# Nanobody edits against a Chitiniphilus heme oxygenase

The target is the biliverdin-producing heme oxygenase from Chitiniphilus.

Target sequence: MSHDSLRARLRHATAPYHARVDACFSVFDLGSVEGYRAFLAAHAAALWPLELGLEAAGVENLLTDWPARRRRGALARDLVRLGMAPPDDGGVVPLRLTDAAECWGALYTLEGSRLGGTVLARRVATAPVLAGCLDYLSHGAGQALWPGFVAQLELAAARLPWPAICVGACAAFEIFDVAAHNTIDSATPHLAGSTS

Starting nanobody, numbered sequentially along the chain: DVQLVESGGGLVQPGGSLRLSCAASGRTSSLKSMGWFRQAPGKEREFIGAIVIRWGYLYYALSEKGRFTISRDNSKNTLYLQMNSLRPEDTAVYYCAAGPGPRLYLEEEVDYWGQGTLVTVSS

In silico complex, binder last:
């Protein structure tokens, strides 16, 4: 493996952020309807601002197969099937992404999550009532979307400023972290309030 | 350091609206997030919502039912809280908060507090 590959640099630089997000999302009980609803709601709170932000920044000019990669439609279908209202695009403030480097970083985080999604989909599918609500987690299964993304990343982003790419990737993980924690506080019963 | 000054509080009738402002000054480049809390009489201070400033990412306490909207004017370093359809239980002192991290809903992560502005919702 090349020590200079952009994918490998990003994996190394984002590993602490990835571990934090994995820990945050691990508290959701994916074997229960209520736990899976909360999990998907947390993902929606991050996904809508990120995808809308990427689109406002012109992601279709960077990643020509973006329409095939976009996942909020799949997430919306799952939310509706679970009796929830998905976010309305017009009611969500897009994440402020300012340049192509930040966009490639954010895309790395979103596209990289596909492998984790496949693993989680198998876990959720063991609950028959949830097996029909996997459009988001299994999105793009069998289509080699991740290898195709890595090829485009290495080609298009190699000449872009590394610090901005790294910042964009870390920002996307950070947004998922915040979304998960905010959802956990509402989904979990508490005995006493926090001190002020 | 950073100073936060709230304004816009006052007396309003049920069903009314208010817009609170929080002007930030000082070393504001060190801030990653700004947000709003409130404390009703005899209750613990509670988180309302926040913004991750650089990314414009807005998030709200899940108990919030969509009547409150946060926005920010980057050119003036001013955070706003638009409150609509106000109810007597919204009566509280409203606090602006800011910190160097993205998780402002954790009070221990708040580095700077304003003095607060009183909102009274009463007929």
């Amino acid at each position: 493996m090349s020590h200079d590959s952009l994918r490998a640099r990003l994996r190394h630089a984002t590993a602490p952020y990835h571990a934090r997000v994995d820990a945050c999302f691990s508290v959701f009980d994916l074997g229960s309807v209520e736990g899976y609803r909360a999990f998907l709601a947390a993902h929606a709170a991050a996904l809508w601002p990120l995808e809308l932000g990427l689109e406002a920044a012109g992601v279709e000019n960077l990643l020509t197969d973006w329409p095939a990669r976009r996942r909020r439609g799949a997430l919306a279908r799952d939310l509706v099937r679970l009796g929830m209202a998905p976010p309305d695009d017009g009611g969500v403030v897009p994440l402020r992404l300012t340049d192509a480097a930040e966009c490639w970083g954010a895309l790395y985080t979103l596209e990289g999550s596909r492998l984790g999604g496949t693993v989680l989909a198998r876990r959720v599918a063991t609950a028959p009532v949830l097996a029909g609500c996997l459009d988001y987690l299994s999105h793009g299964a069998g289509q080699a979307l991740w290898p195709g993304f890595v090829a485009q990343l290495e080609l298009a982003a190699a000449r872009l400023p590394w610090p901005a790419i790294c910042v964009g990737a870390c920002a996307a993980f950070e947004i998922f972290d915040v979304a998960a924690h905010n959802t956990i506080d509402s989904a979990t019963p508490h005995l006493a309030g926090s001190t002020s | 350091d950073v100073q936060l000054v709230e304004s816009g509080g006052g007396l309003v009738q049920p069903g009314g609206s208010l817009r609170l402002s929080c002007a930030a000054s000082g070393r504001t480049s060190s801030l990653k997030s700004m947000g709003w809390f409130r404390q009703a009489p005899g209750k613990e201070r509670e988180f309302i919502g926040a913004i991750v400033i650089r990314w414009g990412y807005l998030y709200y306490a899940l108990s919030e039912k969509g009547r409150f909207t946060i926005s920010r004017d980057n050119s003036k370093n001013t955070l706003y809280l638009q409150m609509n359809s106000l109810r007597p239980e919204d009566t509280a002192v409203y606090y602006c908060a800011a910190g160097p991290g993205p998780r402002l809903y954790l009070e221990e992560e708040v580095d700077y507090w304003g003095q607060g502005t009183l909102v009274t919702v009463s007929s």

Structures and binding effects alike are computed rather than measured, and reflect a structure prediction model's judgment of each interface.

## Design 1: Ile53Phe

Binder Ile53, in CDR2, hydrogen-bonds through its backbone to target Arg96. With phenylalanine here, predicted affinity is about the same, and the starting design remains the incumbent. The nanobody adopts a different pose in which Phe53 has no consistent partner. The contacts do not explain why the ranking holds.

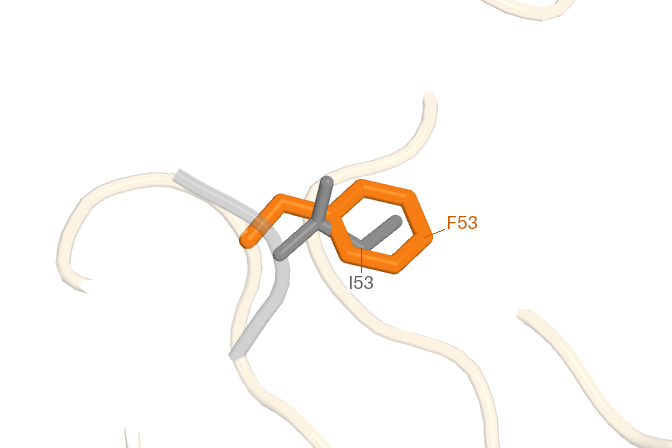
Ile53Phe, with the old binder laid onto the new pose, the old side chain gray and the new one orange; target residues, blue in other close-ups, are too distant to be drawn. Only one of the repeated predictions is pictured each time, with dashes for its possible hydrogen bonds; some don't hold up in repeat predictions, and the text doesn't count them.

## Design 2: Tyr57Ile

Tyr57 of CDR2 lies against target Pro49, Leu95, Ile175 and Val178, and hydrogen-bonds to the backbone of Ala45. The design ranks far worse and is dropped. The nanobody can no longer be placed with confidence. Isoleucine is hydrophobic, but probably lacks the reach to fill this site and has no hydroxyl to offer the target backbone.

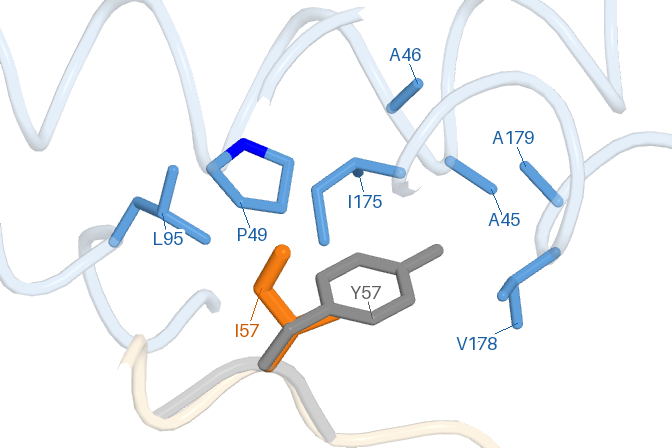
Tyr57Ile laid onto the earlier pose, with target residues including Ala45, Pro49, Leu95, Ile175 and Val178.

## Design 3: Tyr59Phe

This edit removes the hydroxyl from CDR2 Tyr59, which rests on Val178 and Asn182 of a target helix. Predicted affinity falls sharply, so the incumbent stays. The pose changes, taking Phe59 to target Cys166 and Val167. The hydroxyl may suit the partly polar surface around Asn182, although no specific hydrogen bond accounts for the loss.

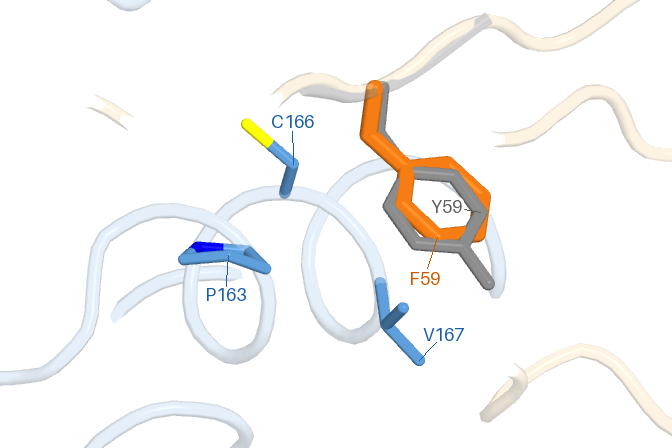
Tyr59Phe beside target Pro163, Cys166 and Val167, with the old binder laid onto the new pose.

## Design 4: Tyr59Ala

Alanine cuts the same tyrosine, the partner of target Val178 and Asn182, back to a methyl group. The result is a much poorer predicted binder, which is set aside. In an altered pose, Ala59 only grazes target Pro163 and Cys166. Without the ring and its hydroxyl, the loop seems to lose its seat on the helix.

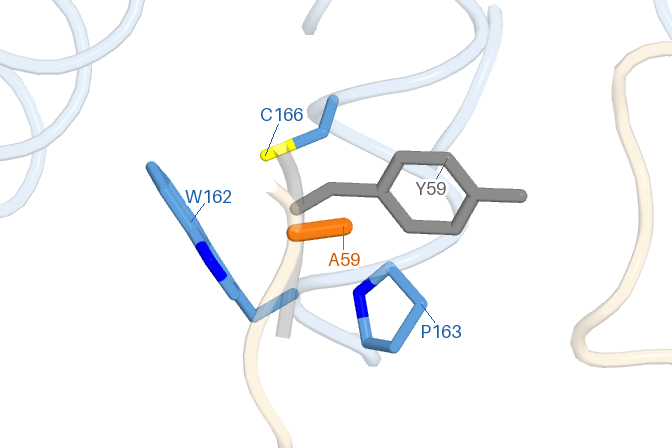
Tyr59Ala near target Trp162, Pro163 and Cys166, with the old binder laid onto the new pose.

## Design 5: Val52Lys

Val52 in CDR2 makes no lasting contact with the target. Lysine is predicted to weaken binding greatly, and valine stays. Lys52 forms a salt bridge with target Glu174, but the pose shifts. Binder Lys32 loses its own bridge to Glu174, and binder Pro102 comes away from Glu174 and Val178. The new charge pair apparently costs more in displaced contacts than it supplies.

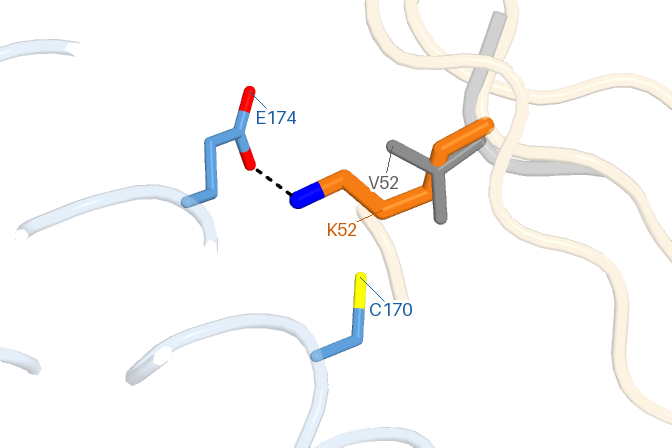
Val52Lys with target Cys170 and Glu174, the old binder laid onto the new pose.

## Design 6: Trp55Tyr

CDR2 Trp55 sits among target Leu95, Leu97, Glu102, Val167 and Ala171, and its backbone hydrogen-bonds to that of Arg96. The tyrosine design ranks far below the incumbent and is not kept. Tyr55 preserves the backbone bond and still meets Leu95 and Ala171, but loses Leu97, Glu102 and Val167. A single ring is probably too small for this largely hydrophobic pocket.

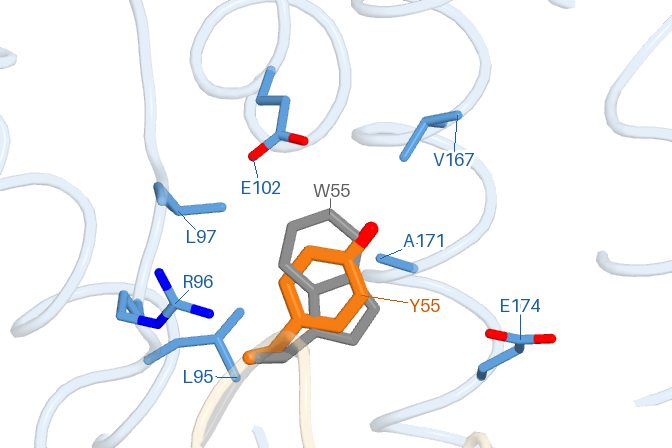
Trp55Tyr among target Leu95, Arg96, Leu97, Glu102, Val167, Ala171 and Glu174.

## Design 7: Tyr59Leu

A branched aliphatic side chain replaces the binder ring that covers target Val178 and Asn182. Predicted affinity falls steeply, leaving the incumbent in place. The nanobody again settles differently, with Leu59 against target Pro163, Cys166 and Val167. Hydrophobic bulk alone appears insufficient to hold the original pose.

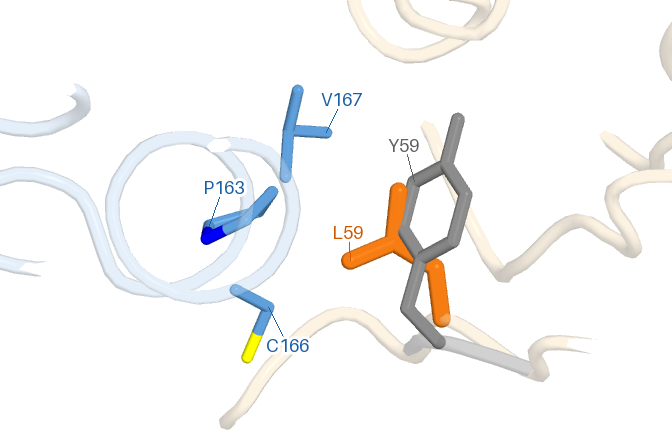
Tyr59Leu beside target Pro163, Cys166 and Val167, with the old binder laid onto the new pose.

## Design 8: Gly56Leu

Gly56 in CDR2 only brushes Val93 and Arg96 of a target loop. Leucine is predicted to strengthen binding, and this design becomes the incumbent. Leu56 leans against Arg96. Arginine has a long aliphatic stem beneath its charge, so the gain may come from burying some of that surface.

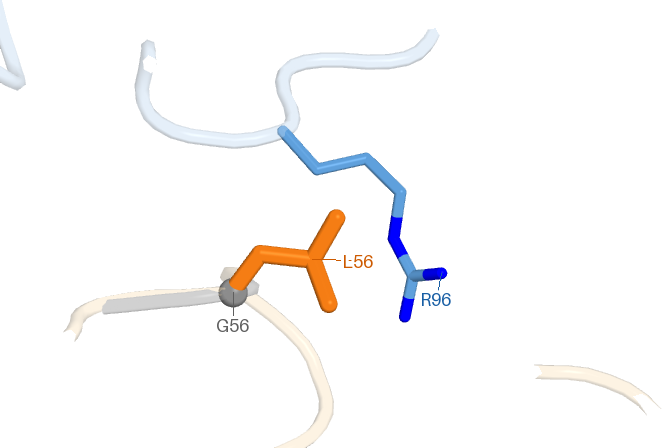
Gly56Leu next to target Arg96.

## Design 9: Trp55Glu

This edit puts a carboxylate where binder Trp55 meets target Leu95, Leu97, Glu102, Val167 and Ala171. It yields a far poorer predicted binder than the incumbent, so tryptophan remains. In a new pose, Glu55 makes a backbone hydrogen bond to target Arg20 and lies against the like-charged Glu174. A smaller, acidic residue is presumably a poor match for a greasy pocket that already has Glu102 beside it.

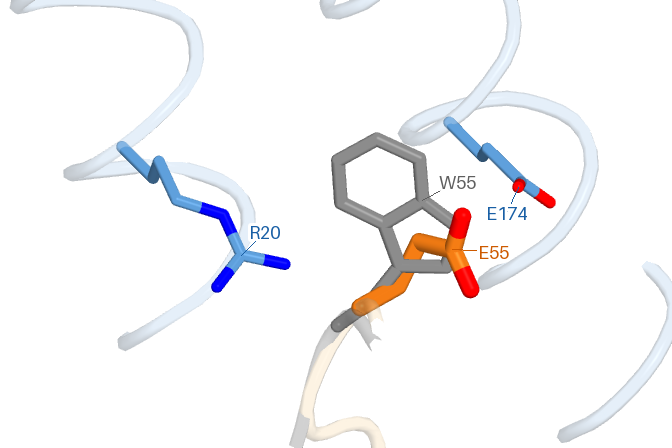
Trp55Glu with target Arg20 and Glu174, the old binder laid onto the new pose.

## Design 10: Leu106Lys

Leu106, in CDR3, makes only glancing contact with target Asp185. Predicted affinity rises with lysine, and the incumbent is now Gly56Leu/Leu106Lys. Lys106 lies along Asp185 and forms a salt bridge with it. A flexible, positive side chain likely suits this acidic spot better than a nonpolar one.

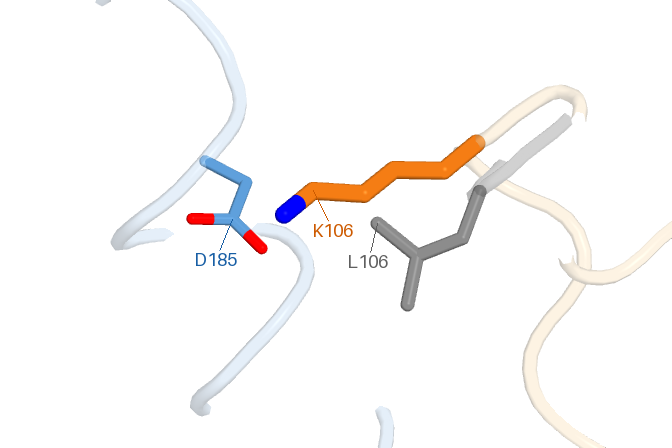
Leu106Lys next to target Asp185.

## Design 11: Leu56Asp

Binder Leu56, which rests against target Arg96, becomes aspartate. The design ranks about level with the incumbent, and leucine is retained. Asp56 keeps the contact and adds a salt bridge to Arg96. The cost of stripping water from both charges may cancel their attraction.

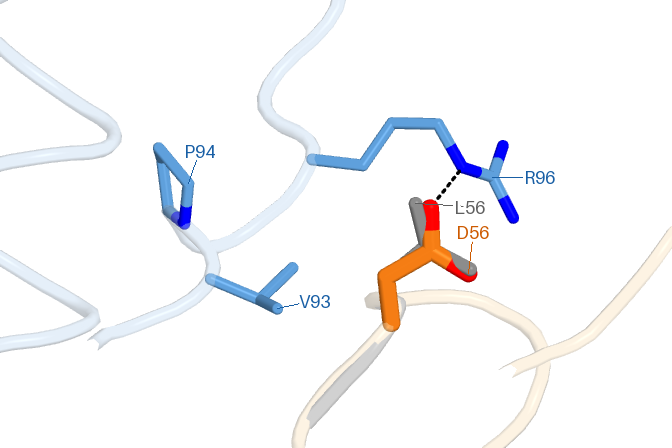
Leu56Asp beside target Val93, Pro94 and Arg96.

## Design 12: Tyr59Val

Short, beta-branched valine takes the place of binder Tyr59 over target Val178 and Asn182. The edit is predicted to weaken binding substantially and is discarded. Val59 still touches Asn182 but no longer reaches Val178. Together with the phenylalanine, alanine and leucine results, this suggests that the site favors the whole tyrosine, with its length and polar tip.

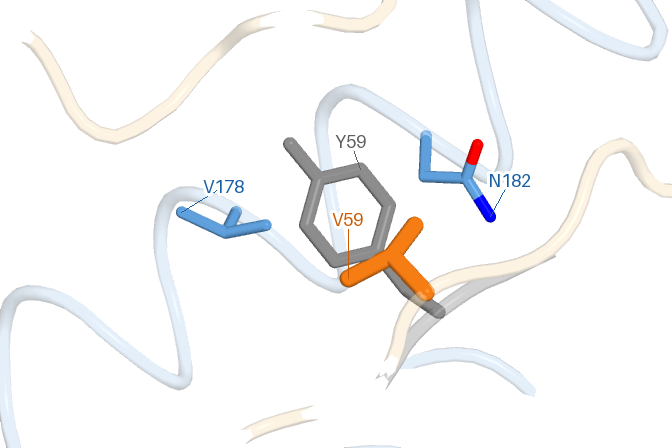
Tyr59Val with target Val178 and Asn182.

## Design 13: Tyr105Arg

In the incumbent, CDR3 Tyr105 contacts target His181 and Asp185 and hydrogen-bonds to the latter. Arginine gives a better predicted binder, making Gly56Leu/Tyr105Arg/Leu106Lys the incumbent. Arg105 lies against target Asn182 and Asp185, with hydrogen bonds to Asn182, Ser186 and the Asp185 backbone. Binder Lys106 and Glu109 now contact target His181, and Glu109 also hydrogen-bonds to it. The gain plausibly reflects both arginine's multiple hydrogen-bond donors and the closer fit of its neighbors.

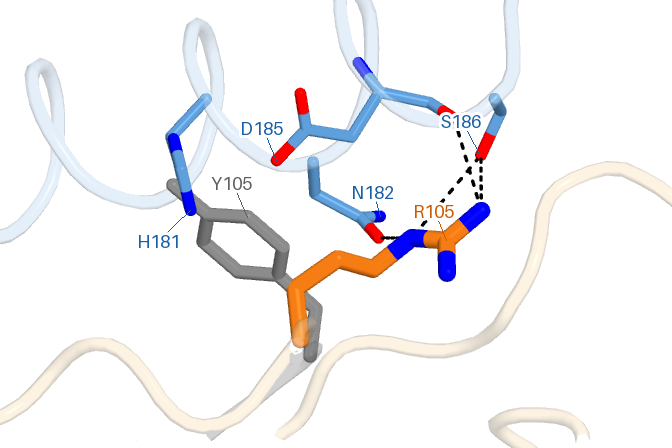
Tyr105Arg among target His181, Asn182, Asp185 and Ser186.

## Design 14: Lys32His

CDR1 Lys32, salt-bridged to target Glu174 in the starting design, scarcely reaches it in the incumbent. Histidine leaves predicted affinity essentially unchanged and is not carried forward. His32 contacts Glu174 and hydrogen-bonds to it, while binder Arg105 loses its bond to the target Asp185 backbone. These changes may offset each other.

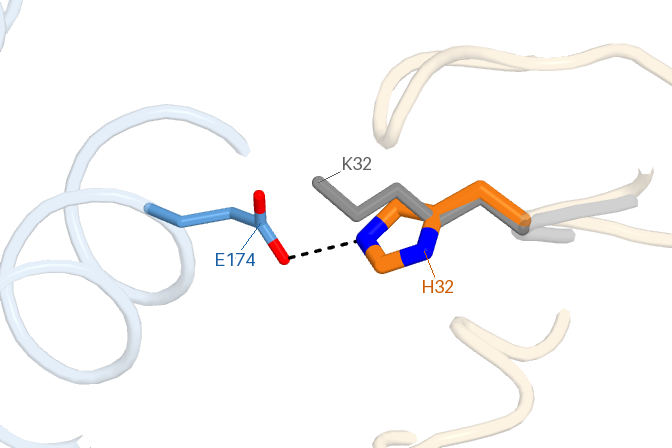
Lys32His next to target Glu174.

## Design 15: Leu56Gly

This edit restores the starting glycine, removing the binder side chain that leans on target Arg96. The ranking hardly moves, and the incumbent keeps Leu56. Gly56 once more just skims target Val93 and Arg96. Leucine's earlier advantage may matter less with the CDR3 edits present, though the contacts do not settle this.

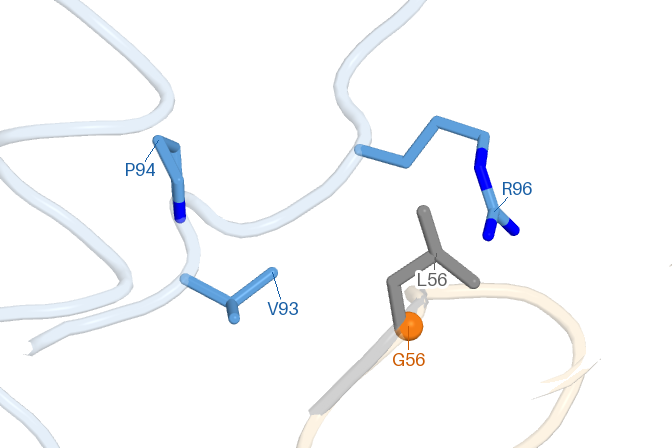
Leu56Gly beside target Val93, Pro94 and Arg96.

## Final design: Gly56Leu/Tyr105Arg/Leu106Lys

The best design overall ranks far better than the start, and its interface is predicted with confidence.

Final sequence: DVQLVESGGGLVQPGGSLRLSCAASGRTSSLKSMGWFRQAPGKEREFIGAIVIRWLYLYYALSEKGRFTISRDNSKNTLYLQMNSLRPEDTAVYYCAAGPGPRLRKEEEVDYWGQGTLVTVSS

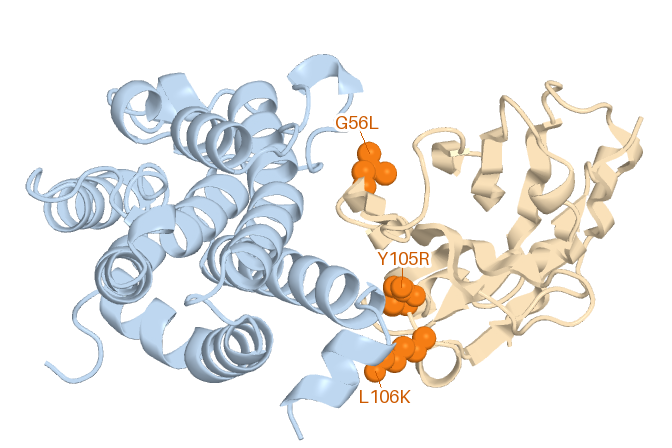
The final complex, with the target pale blue, the binder pale orange and the Gly56Leu/Tyr105Arg/Leu106Lys side chains as orange spheres.

## What this target wants from a binder

The predictions favor an aromatic core in CDR2. Binder Trp55 fills the pocket around target Leu95, Leu97, Val167 and Ala171. Tyr57 combines hydrophobic packing with a hydrogen bond to the target's Ala45 backbone, and Tyr59 covers target Val178 and Asn182. Every replacement tried at these positions sharply lowers predicted affinity, even a closely related aromatic. Alongside them, the backbone of binder residues 53 to 55 bonds to target Arg96, and binder Arg54 pairs with target Glu102.

In CDR3, the predictions favor long, positive side chains facing the polar target stretch from His181 to Ser186: arginine at 105 for hydrogen bonds, and lysine at 106 for a salt bridge to Asp185. Binder positions 32 and 56 are more tolerant, and leucine's advantage at 56 appears to depend on the rest of the design.

The changes to avoid are shrinking the CDR2 aromatics, removing the Tyr59 hydroxyl, placing an acid at 55 and placing a lysine at 52. A new salt bridge or hydrogen bond does not by itself raise predicted affinity, especially when existing contacts are lost along the way.